The binder covers a surface of a four-helix bundle copper-binding protein from Pseudomonadota, made up of the target's N-terminal tail and two of its helices. Small alanines and glycines lie along the middle of this patch, with arginines and acidic side chains around them. The binder is a helical miniprotein of 94 residues that faces the target with its second and third helices.

Target sequence: MPGVRQTAALQGCIVDCLECYSLCKQEAMNRCLEAGGPHVRPDHFRLMDDCAGICRTAADFMLSSSSFYPKVCAVCAEICDACAQSCEDIGGMDDCARACRGCAQSCRRLELPPSRGQRFG

Starting binder sequence: MSASERLMRFANEALKIPPDDSEGYNRALDEILDILDDEDELGGVEDLAVEAYMRLRKVEKAARFGRPNAREEAERFRAQLRRVKAKLRADAAQ

This is the structural model for those sequences.
């Protein structure tokens, strides 16, 4: 059975990823499109779409107990940091930036294998 | 230092985190998870520490988003930390 640390961190990360996915998707497809200008620059909009997609994927892998979820979480953390930075740079996207930063932190806690017991033992 | 001693030190320091200090709560999240990884030393306080972690997640999020309930979540987290400390003291007096 996975350790208490791994179970608690996993459940928290699933929640954080789903919230980040929902917010990034909603902001990109509604607020960013309505605002125009820097909010729809291809580099920023692409990051928003990438962040939403990877967060949903990471949650899916964690929910299914995939042995690959640590690698997906590592990619998710990188994309979330990049998206958060882009949101901070254009301004007026504080909630999205905060969600992405929190999600990245949660994902980083899971990018290594569980420390309890040896994988071979 | 034992996991129980680390947890007591953690609880004492975490009680000092201001209600709106999301970065402080985030560092505390890393620390408590590291302590929870040391399962062999926590014994009966483990469930209380997991609940403290869950409360810490809520207060960190409330602080990070600037939510009006951040003060209430901070009080719930502090209450859980006091329960952790009480259990640690009871176990030590055994």
């Amino acid at each position: 059975m996975p350790g208490v640390r791994q179970t608690a961190a996993l459940q928290g990360c699933i929640v954080d990823c789903l919230e980040c996915y929902s917010l990034c998707k909603q902001e990109a497809m509604n607020r960013c499109l309505e605002a125009g200008g820097p909010h729809v620059r291809p580099d920023h909009f692409r990051l928003m779409d990438d962040c939403a997609g990877i967060c949903r994927t990471a949650a899916d892998f964690m929910l299914s107990s995939s042995s690959f979820y640590p690698k997906v979480c590592a990619v998710c953390a990188e994309i979330c940091d990049a998206c958060a930075q882009s949101c901070e740079d254009i301004g007026g996207m504080d909630d999205c930036a905060r969600a992405c930063r929190g999600c990245a932190q949660s994902c980083r806690r899971l990018e290594l294998p569980p420390s309890r017991g040896q994988r071979f033992g | 230092m034992s996991a129980s001693e680390r947890l007591m030190r953690f609880a004492n320091e975490a009680l000092k985190i201001p209600p709106d200090d999301s970065e402080g709560y985030n560092r505390a999240l890393d620390e408590i998870l590291d302590i929870l990884d040391d399962e062999d030393e926590l014994g009966g306080v483990e469930d209380l520490a997991v609940e403290a972690y869950m409360r810490l997640r809520k207060v960190e999020k409330a602080a990070r988003f600037g939510r009006p309930n951040a003060r209430e979540e901070a009080e719930r987290f502090r209450a859980q930390l006091r329960r952790v400390k009480a259990k640690l003291r009871a176990d030590a007096a055994q």

All structures and effects on binding described here are a prediction model's estimates, presumably sensible but never measured. Each mutant is made from and compared with the parent, meaning the best design up to that point.

## Arg57 to Glu and Arg64 to Lys

Two arginines on the binder's third helix change together. Arg57 lies against target Gly12, hydrogen bonds to its backbone and forms a salt bridge with target Asp16. Arg64 rests on target Arg98 and Gly102 and hydrogen bonds with the former.

The pair is predicted to be severely damaging, and the parent is kept. The mutant cannot be placed on the target with confidence, so there are no new contacts to read. Glu57 would plausibly repel Asp16, but its effect cannot be separated from that of Lys64.

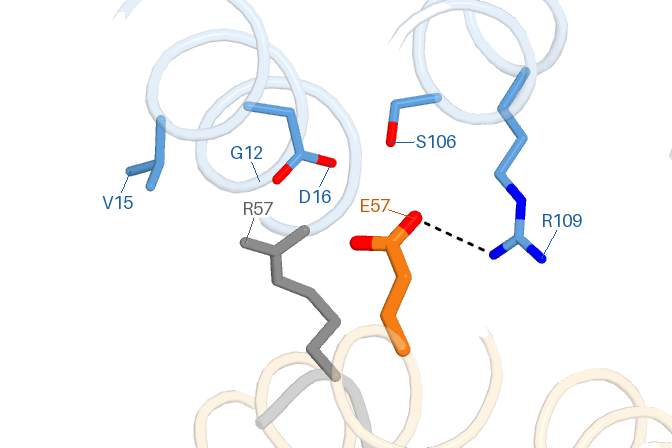
Arg57 to Glu near target Gly12, Val15 and Asp16, with the old side chain in gray, the new one in orange and target residues in blue. In every panel, a dashed line is a polar contact in that particular model; some don't hold up in repeat predictions, and the text doesn't count them.

## Phe65 to Met

Binder Phe65, at the end of the third helix, sits against target Asp95, Arg98 and Ala99. With methionine here, predicted affinity is higher, and this mutant becomes the parent.

Met65 touches the same three residues, so the contacts alone do not explain the gain. A flexible nonpolar chain may fit this surface more easily than a rigid ring.

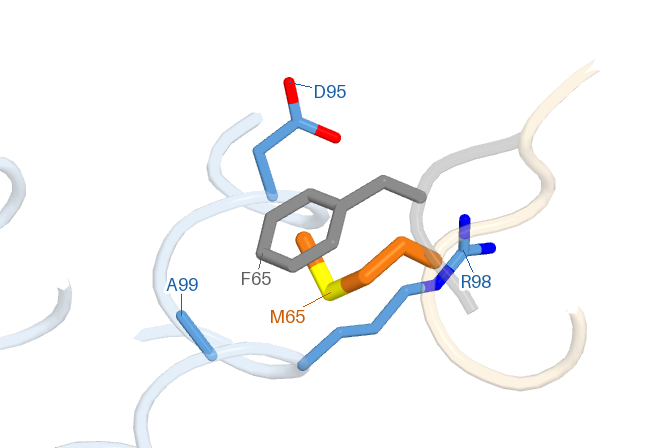
Phe65 to Met beside target Asp95, Arg98 and Ala99.

## Asn26 to Asp

On the binder's second helix, Asn26 hydrogen bonds to target Arg109 through both its side chain and its backbone. Aspartate has nearly the same shape but carries a negative charge.

The predicted effect is negative, so asparagine stays. Asp26 keeps the backbone bond and forms a salt bridge with Arg109, which looks favorable on paper. Binder Asp30 already pairs with that arginine, however, and a second acid one turn away may cost more than it contributes.

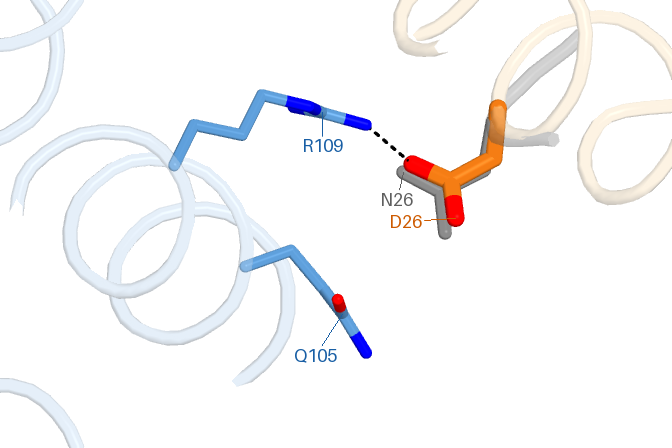
Asn26 to Asp with target Gln105 and Arg109.

## Asp34 to Ala

Alanine replaces Asp34, a second-helix residue that only grazes target Arg5. The substitution is predicted to be tolerated, with no gain, and is not carried forward.

Ala34 has no consistent partner on the target, and binder Leu33 and Asp37 lose their packing against Arg5. Those contacts appear to count for little in this parent.

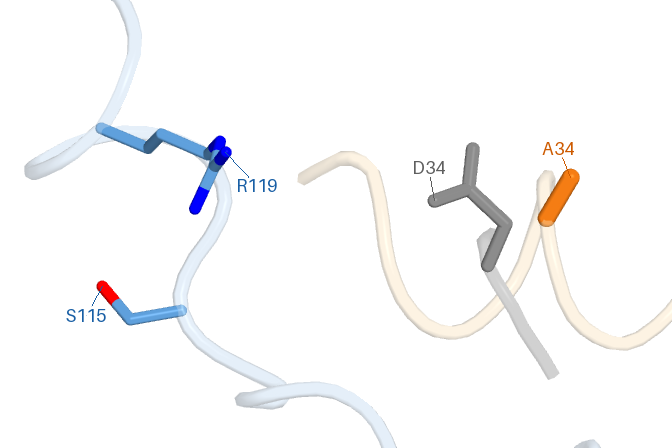
Asp34 to Ala, shown with target Ser115 and Arg119.

## Asp30 to Glu

Binder Asp30 forms a salt bridge with target Arg109, and glutamate extends the same charge by one methylene group. This mutant is predicted to bind more weakly and is set aside.

Glu30 retains the salt bridge and also lies against Arg109, so no lost contact accounts for the result. The shorter acid may simply hold its charge in place with less freedom to give up.

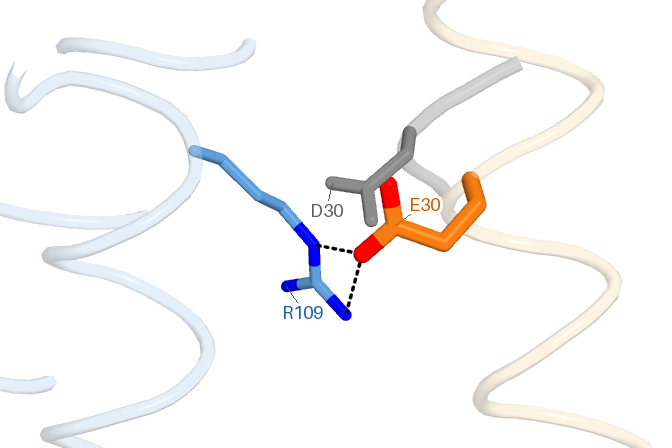
Asp30 to Glu next to target Arg109.

## Arg57 to Thr and Met65 to Glu

Both substitutions fall on the third helix, where Arg57 engages target Gly12 and Asp16, and Met65 covers target Asp95, Arg98 and Ala99. Predicted affinity is far lower, and the parent is unchanged.

No reliable bound arrangement emerges. Threonine has neither the reach nor the charge to pair with Asp16, while Glu65 would bring an acid close to Asp95. Either could contribute, though both mutants that remove Arg57 share this loss of a defined complex.

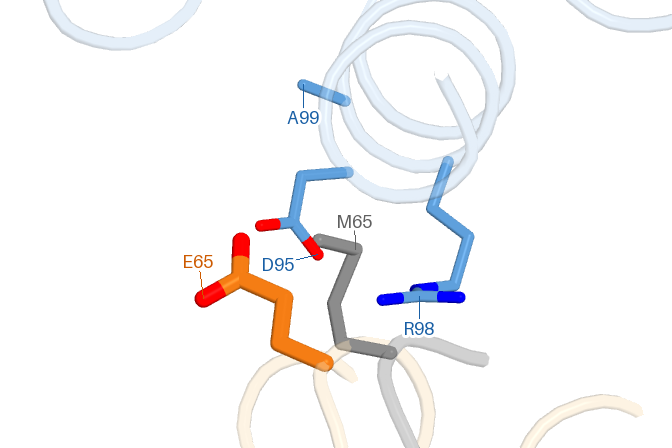
Met65 to Glu among target Asp95, Arg98 and Ala99.

## Gly66 to Arg

Gly66, in the loop after the binder's third helix, makes no lasting contact with the target. Arginine at this position is predicted to be advantageous and is carried forward.

The new side chain lies against target Arg98, even though this brings two positive charges close together. Arginines can stack through their flat guanidinium groups and touch along their aliphatic stems, so the added packing may outweigh the repulsion.

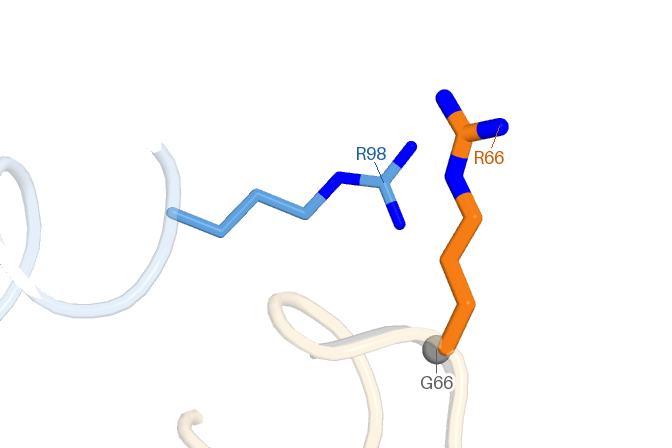
Gly66 to Arg alongside target Arg98.

## Leu36 to Ser

Leu36 sits late in the binder's second helix and, in this parent, only brushes target Arg5. When the small, polar serine takes its place, the modelled interface improves, giving a new parent.

Ser36 makes just a glancing contact with target Arg116, and binder Asp37 stops packing against Arg5. These changes offer no clear explanation. One possibility is that a smaller side chain leaves more room for the target's N-terminal segment.

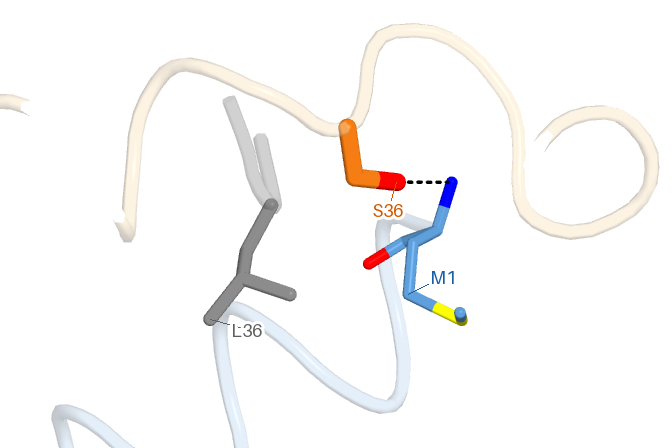
Leu36 to Ser, shown with target Met1.

## Asn26 to Phe

An aromatic ring replaces the amide of binder Asn26, whose side chain and backbone both hydrogen bond to target Arg109. The modelled interface deteriorates sharply, and the substitution is dropped.

Phe26 rests against target Gln105 and Arg109 but makes neither hydrogen bond. Nonpolar contact seems a poor exchange for those bonds on such a polar part of the target.

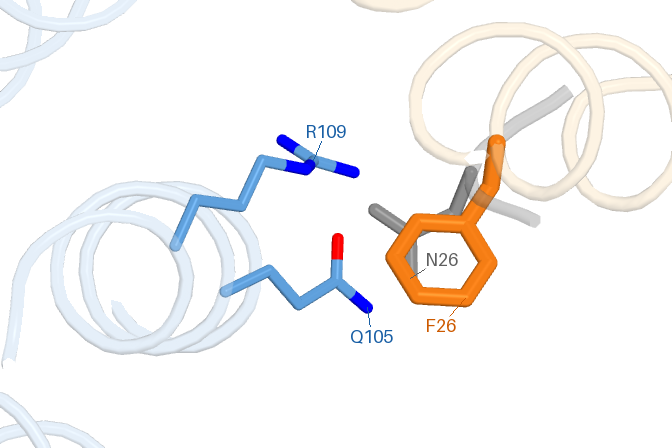
Asn26 to Phe beside target Gln105 and Arg109.

## Asp37 to Gln and Leu42 to Met

In the parent, binder Asp37 forms a salt bridge with target Arg116, and Leu42, in the following loop, touches target Met1. Changing them to glutamine and methionine leaves predicted affinity about the same, so the parent stays.

Gln37 has no stable contact, while Met42 lies against target Arg5. That arginine also gains a hydrogen bond from the backbone of binder Ile35 and packing from binder Ala49. The gains and losses may roughly cancel.

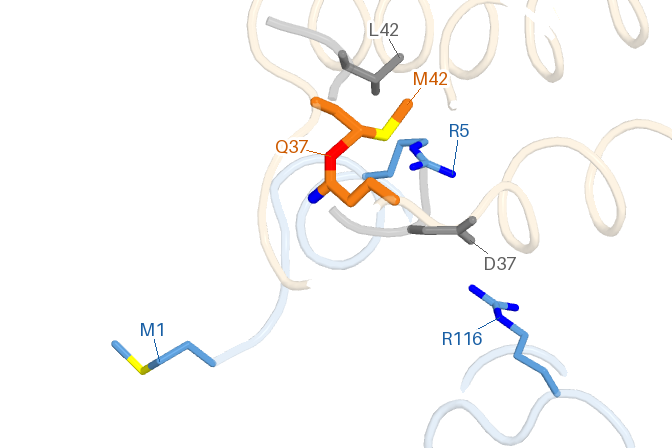
Asp37 to Gln and Leu42 to Met with target Met1, Arg5 and Arg116.

## Arg64 to Gln and Arg66 to Trp

This mutant replaces two binder arginines that lie against target Arg98. Arg64 also hydrogen bonds to that residue's backbone and covers target Gly102. The predicted effect is strongly negative, and neither substitution is kept.

Trp66 still touches Arg98, but Gln64 only skims target Arg98, Arg101 and Gly102. A new hydrogen bond from binder Asn26 to target Gln105 does not compensate. The looser hold at position 64 is a likely factor, although this mutant alone cannot apportion the loss.

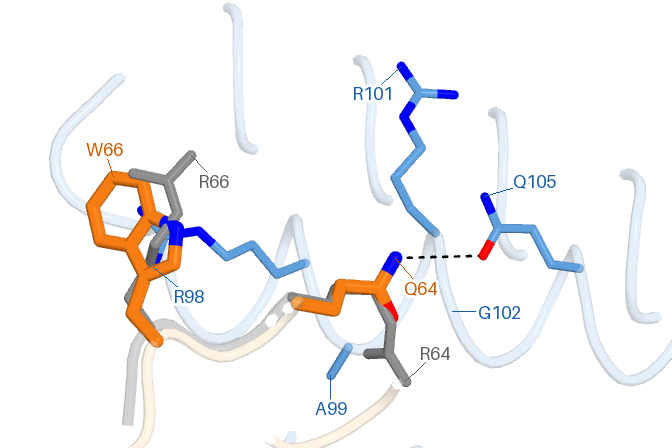
Arg64 to Gln and Arg66 to Trp near target Arg98, Arg101 and Gly102.

## Arg64 to Met

Here only binder Arg64 changes, putting a long, uncharged side chain where arginine meets target Arg98 and Gly102. The substitution is predicted to be damaging, and arginine is retained.

Met64 makes only faint contact with target Arg98 and Gln105, and the hydrogen bond to the Arg98 backbone is gone. A flexible stem is apparently not enough without the guanidinium group to anchor it.

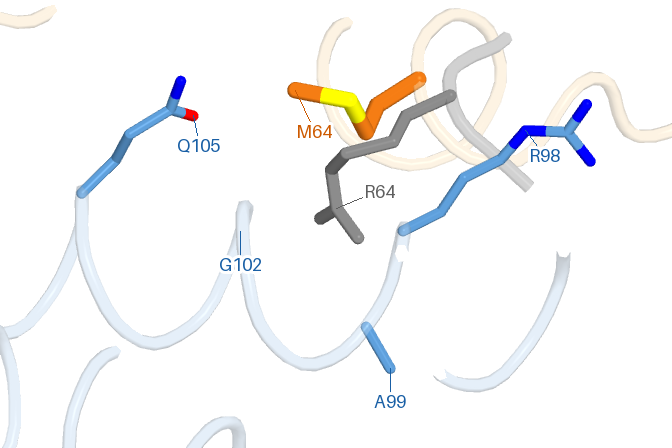
Arg64 to Met with target Arg98, Gly102 and Gln105.

## Asn26 to Tyr

Tyrosine, a ring with a polar tip, replaces binder Asn26, the hydrogen-bonding partner of target Arg109. Predicted affinity is lower, and the parent stands.

Tyr26 leans on target Gln105 and keeps the backbone bond to Arg109, but the side-chain bond is lost. Elsewhere, the backbones of binder Leu33 and Ile35 gain hydrogen bonds to target Gln6 and Arg5, respectively. Keeping the backbone bond to Arg109 may be why tyrosine and aspartate cost less than phenylalanine.

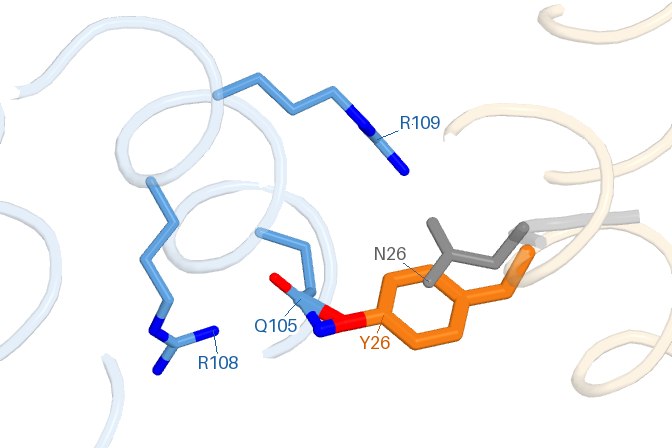
Asn26 to Tyr near target Gln105, Arg108 and Arg109.

## Glu46 to Trp

Glu46, early in the binder's third helix, touches target Met1. With tryptophan there, the binder is predicted to bind more weakly, so glutamate remains.

Trp46 lies against target Gly3 and Val4, and the binder shifts on the target. The bulky ring may find room only by disturbing the fit elsewhere.

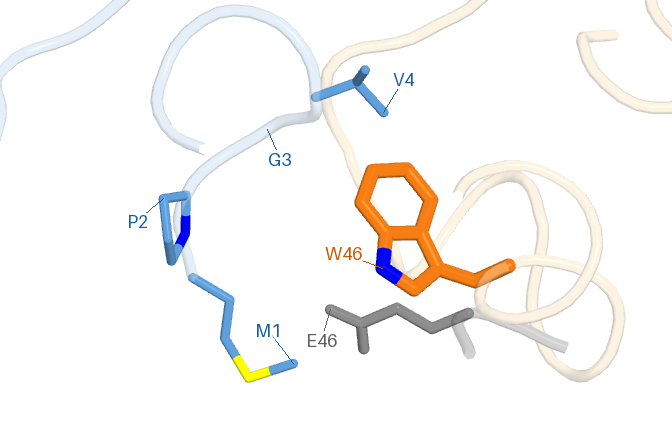
Glu46 to Trp beside target Met1, Pro2, Gly3 and Val4.

## Arg64 to Gln

Glutamine now replaces binder Arg64, over target Arg98 and Gly102, with Arg66 left in place. The modelled interface deteriorates, and the mutant is not adopted.

Gln64 preserves the hydrogen bond to the Arg98 backbone but loses the packing on both residues. Together with the methionine result, this suggests that the site favors a side chain able to bond and pack at once. The loss is smaller than when Trp66 is also present, which implies that tryptophan adds harm in that pair.

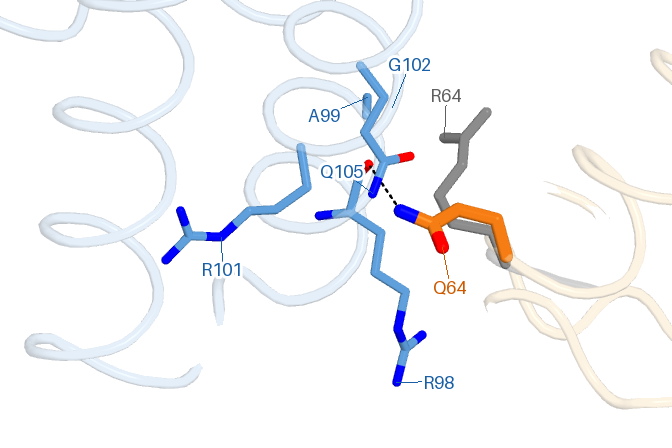
Arg64 to Gln with target Arg98, Arg101 and Gly102.

## Arg64 to Tyr and Met65 to Tyr

Two tyrosines replace binder Arg64 and Met65, which between them cover target Asp95, Arg98, Ala99 and Gly102. This mutant is predicted to bind much more weakly and is discarded.

Tyr64 still packs against Arg98 and bonds to its backbone, but leaves Gly102, while Tyr65 hardly reaches Ala99. Binder Arg66 also loses its contact with Arg98. New links from binder Asn26 to target Gln105 and from binder Asp34 to target Arg5 do not make up the difference. Adjacent rigid rings probably fit this patch poorly, though neither is tested alone.

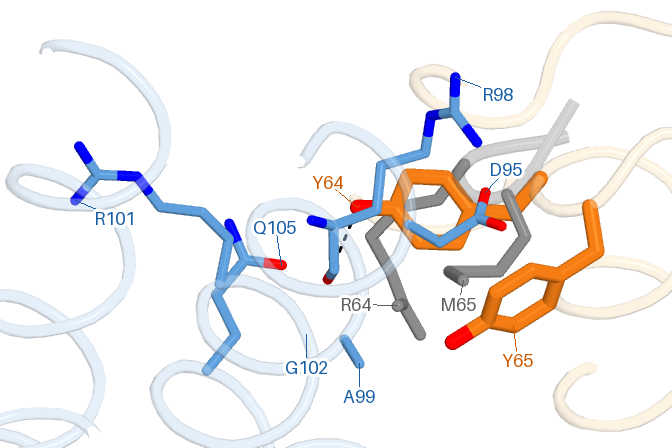
Arg64 to Tyr and Met65 to Tyr near target Asp95, Arg98, Ala99 and Gly102.

## Tyr53 to Pro

Tyr53, in the middle of the binder's third helix, lays its ring over target Ala8 and Ala9. The predicted effect of proline here is negative, and tyrosine is kept.

Pro53 makes no persistent contact with the target. It is likely too short to reach the alanines, and because it lacks a backbone amide hydrogen it may also distort the helix.

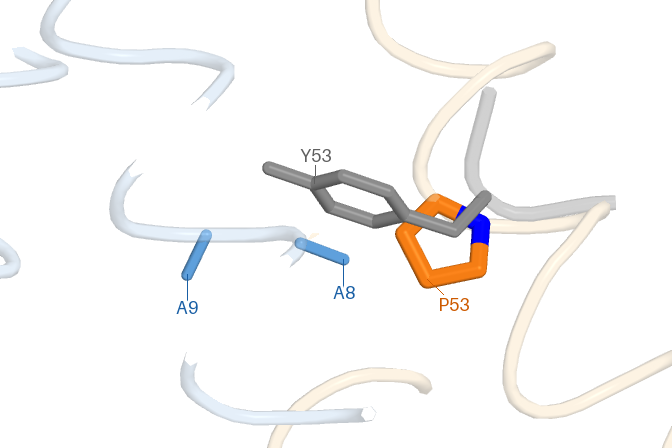
Tyr53 to Pro opposite target Ala8 and Ala9.

## Asp37 to Glu and Glu39 to Ala

Binder Asp37, which pairs with target Arg116, is lengthened, and the loop residue Glu39, which touches target Met1 and Pro2, is shortened. The combination is predicted to be advantageous and becomes the parent.

Glu37 lies along target Arg5 and forms a salt bridge with it, while Ala39 has no regular target contact. The longer acid may reach Arg5 more comfortably, and removing a nearby negative charge could also help. The gain can only be assigned to the pair.

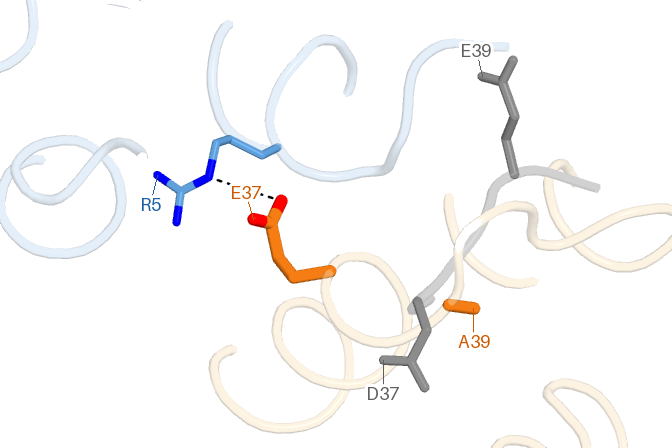
Asp37 to Glu and Glu39 to Ala with target Arg5, the old binder superimposed on the new pose.

## Ala49 to Leu

Ala49 on the binder's third helix is only just in contact with target Val4, and leucine adds nonpolar bulk there. The predicted effect is neutral, so the parent is retained.

Leu49 touches Val4 just as lightly, and a hydrogen bond that binder Ser36 makes to the Val4 backbone in the parent is lost. The extra bulk seems to find no useful packing.

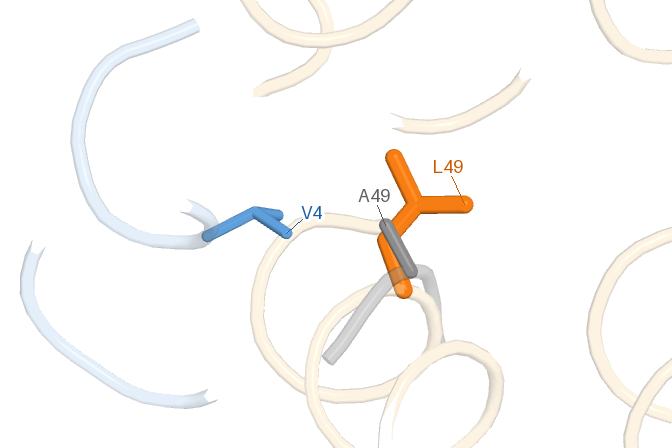
Ala49 to Leu near target Val4.

## The resulting design

The best design of the series carries Leu36 to Ser, Asp37 to Glu, Glu39 to Ala, Phe65 to Met and Gly66 to Arg. Its predicted affinity is far higher than that of the starting binder, and its interface is modelled with confidence.

Final binder sequence: MSASERLMRFANEALKIPPDDSEGYNRALDEILDISEDADELGGVEDLAVEAYMRLRKVEKAARMRRPNAREEAERFRAQLRRVKAKLRADAAQ

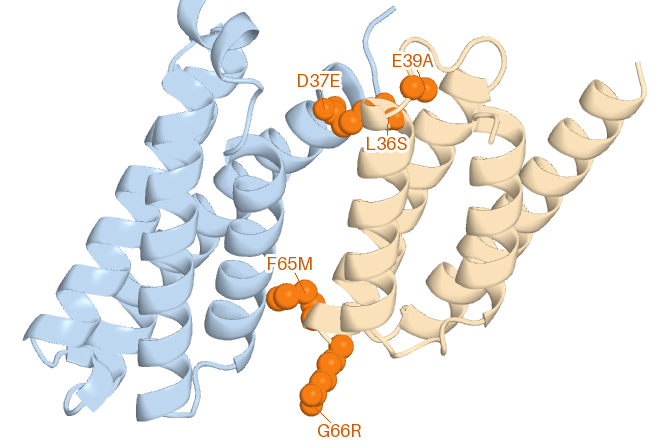
The whole final complex, with the target in pale blue, the binder in pale orange and the side chains that differ from the start as orange spheres.

## What this target wants from a binder

Along the binder's third helix, the predictions favor long side chains that reach the target's small residues and meet its charges. Tyr53 covers target Val4, Ala8 and Ala9. Arg57 lies over target Gly12 and pairs with target Asp16, while Lys61 pairs with target Asp16 and Glu19. The case for Arg57 rests on double mutants, and Lys61 is never varied. Around target Arg98, the preferred set is arginine at binder position 64 for both packing and a hydrogen bond to the target backbone, flexible methionine at 65, and arginine at 66 despite its like charge.

On the second helix, the predictions favor compact polar partners for target Arg109, namely Asn26 and Asp30, supported by packing from Leu29 and Leu33. Near the target's N-terminus they favor a small Ser36, which bonds to the backbone of target Val4 in the final model, and Glu37 against target Arg5, in combination with Ala39. The changes tried at binder positions 34, 42 and 49 belong to mutants with little predicted effect.

The substitutions to avoid, by these predictions, are rings or an acid at binder position 26, a longer acid at 30, tryptophan at 46, proline at 53, and any of the tested replacements for Arg57 or Arg64. An added salt bridge or a larger side chain does not by itself raise predicted affinity on this surface.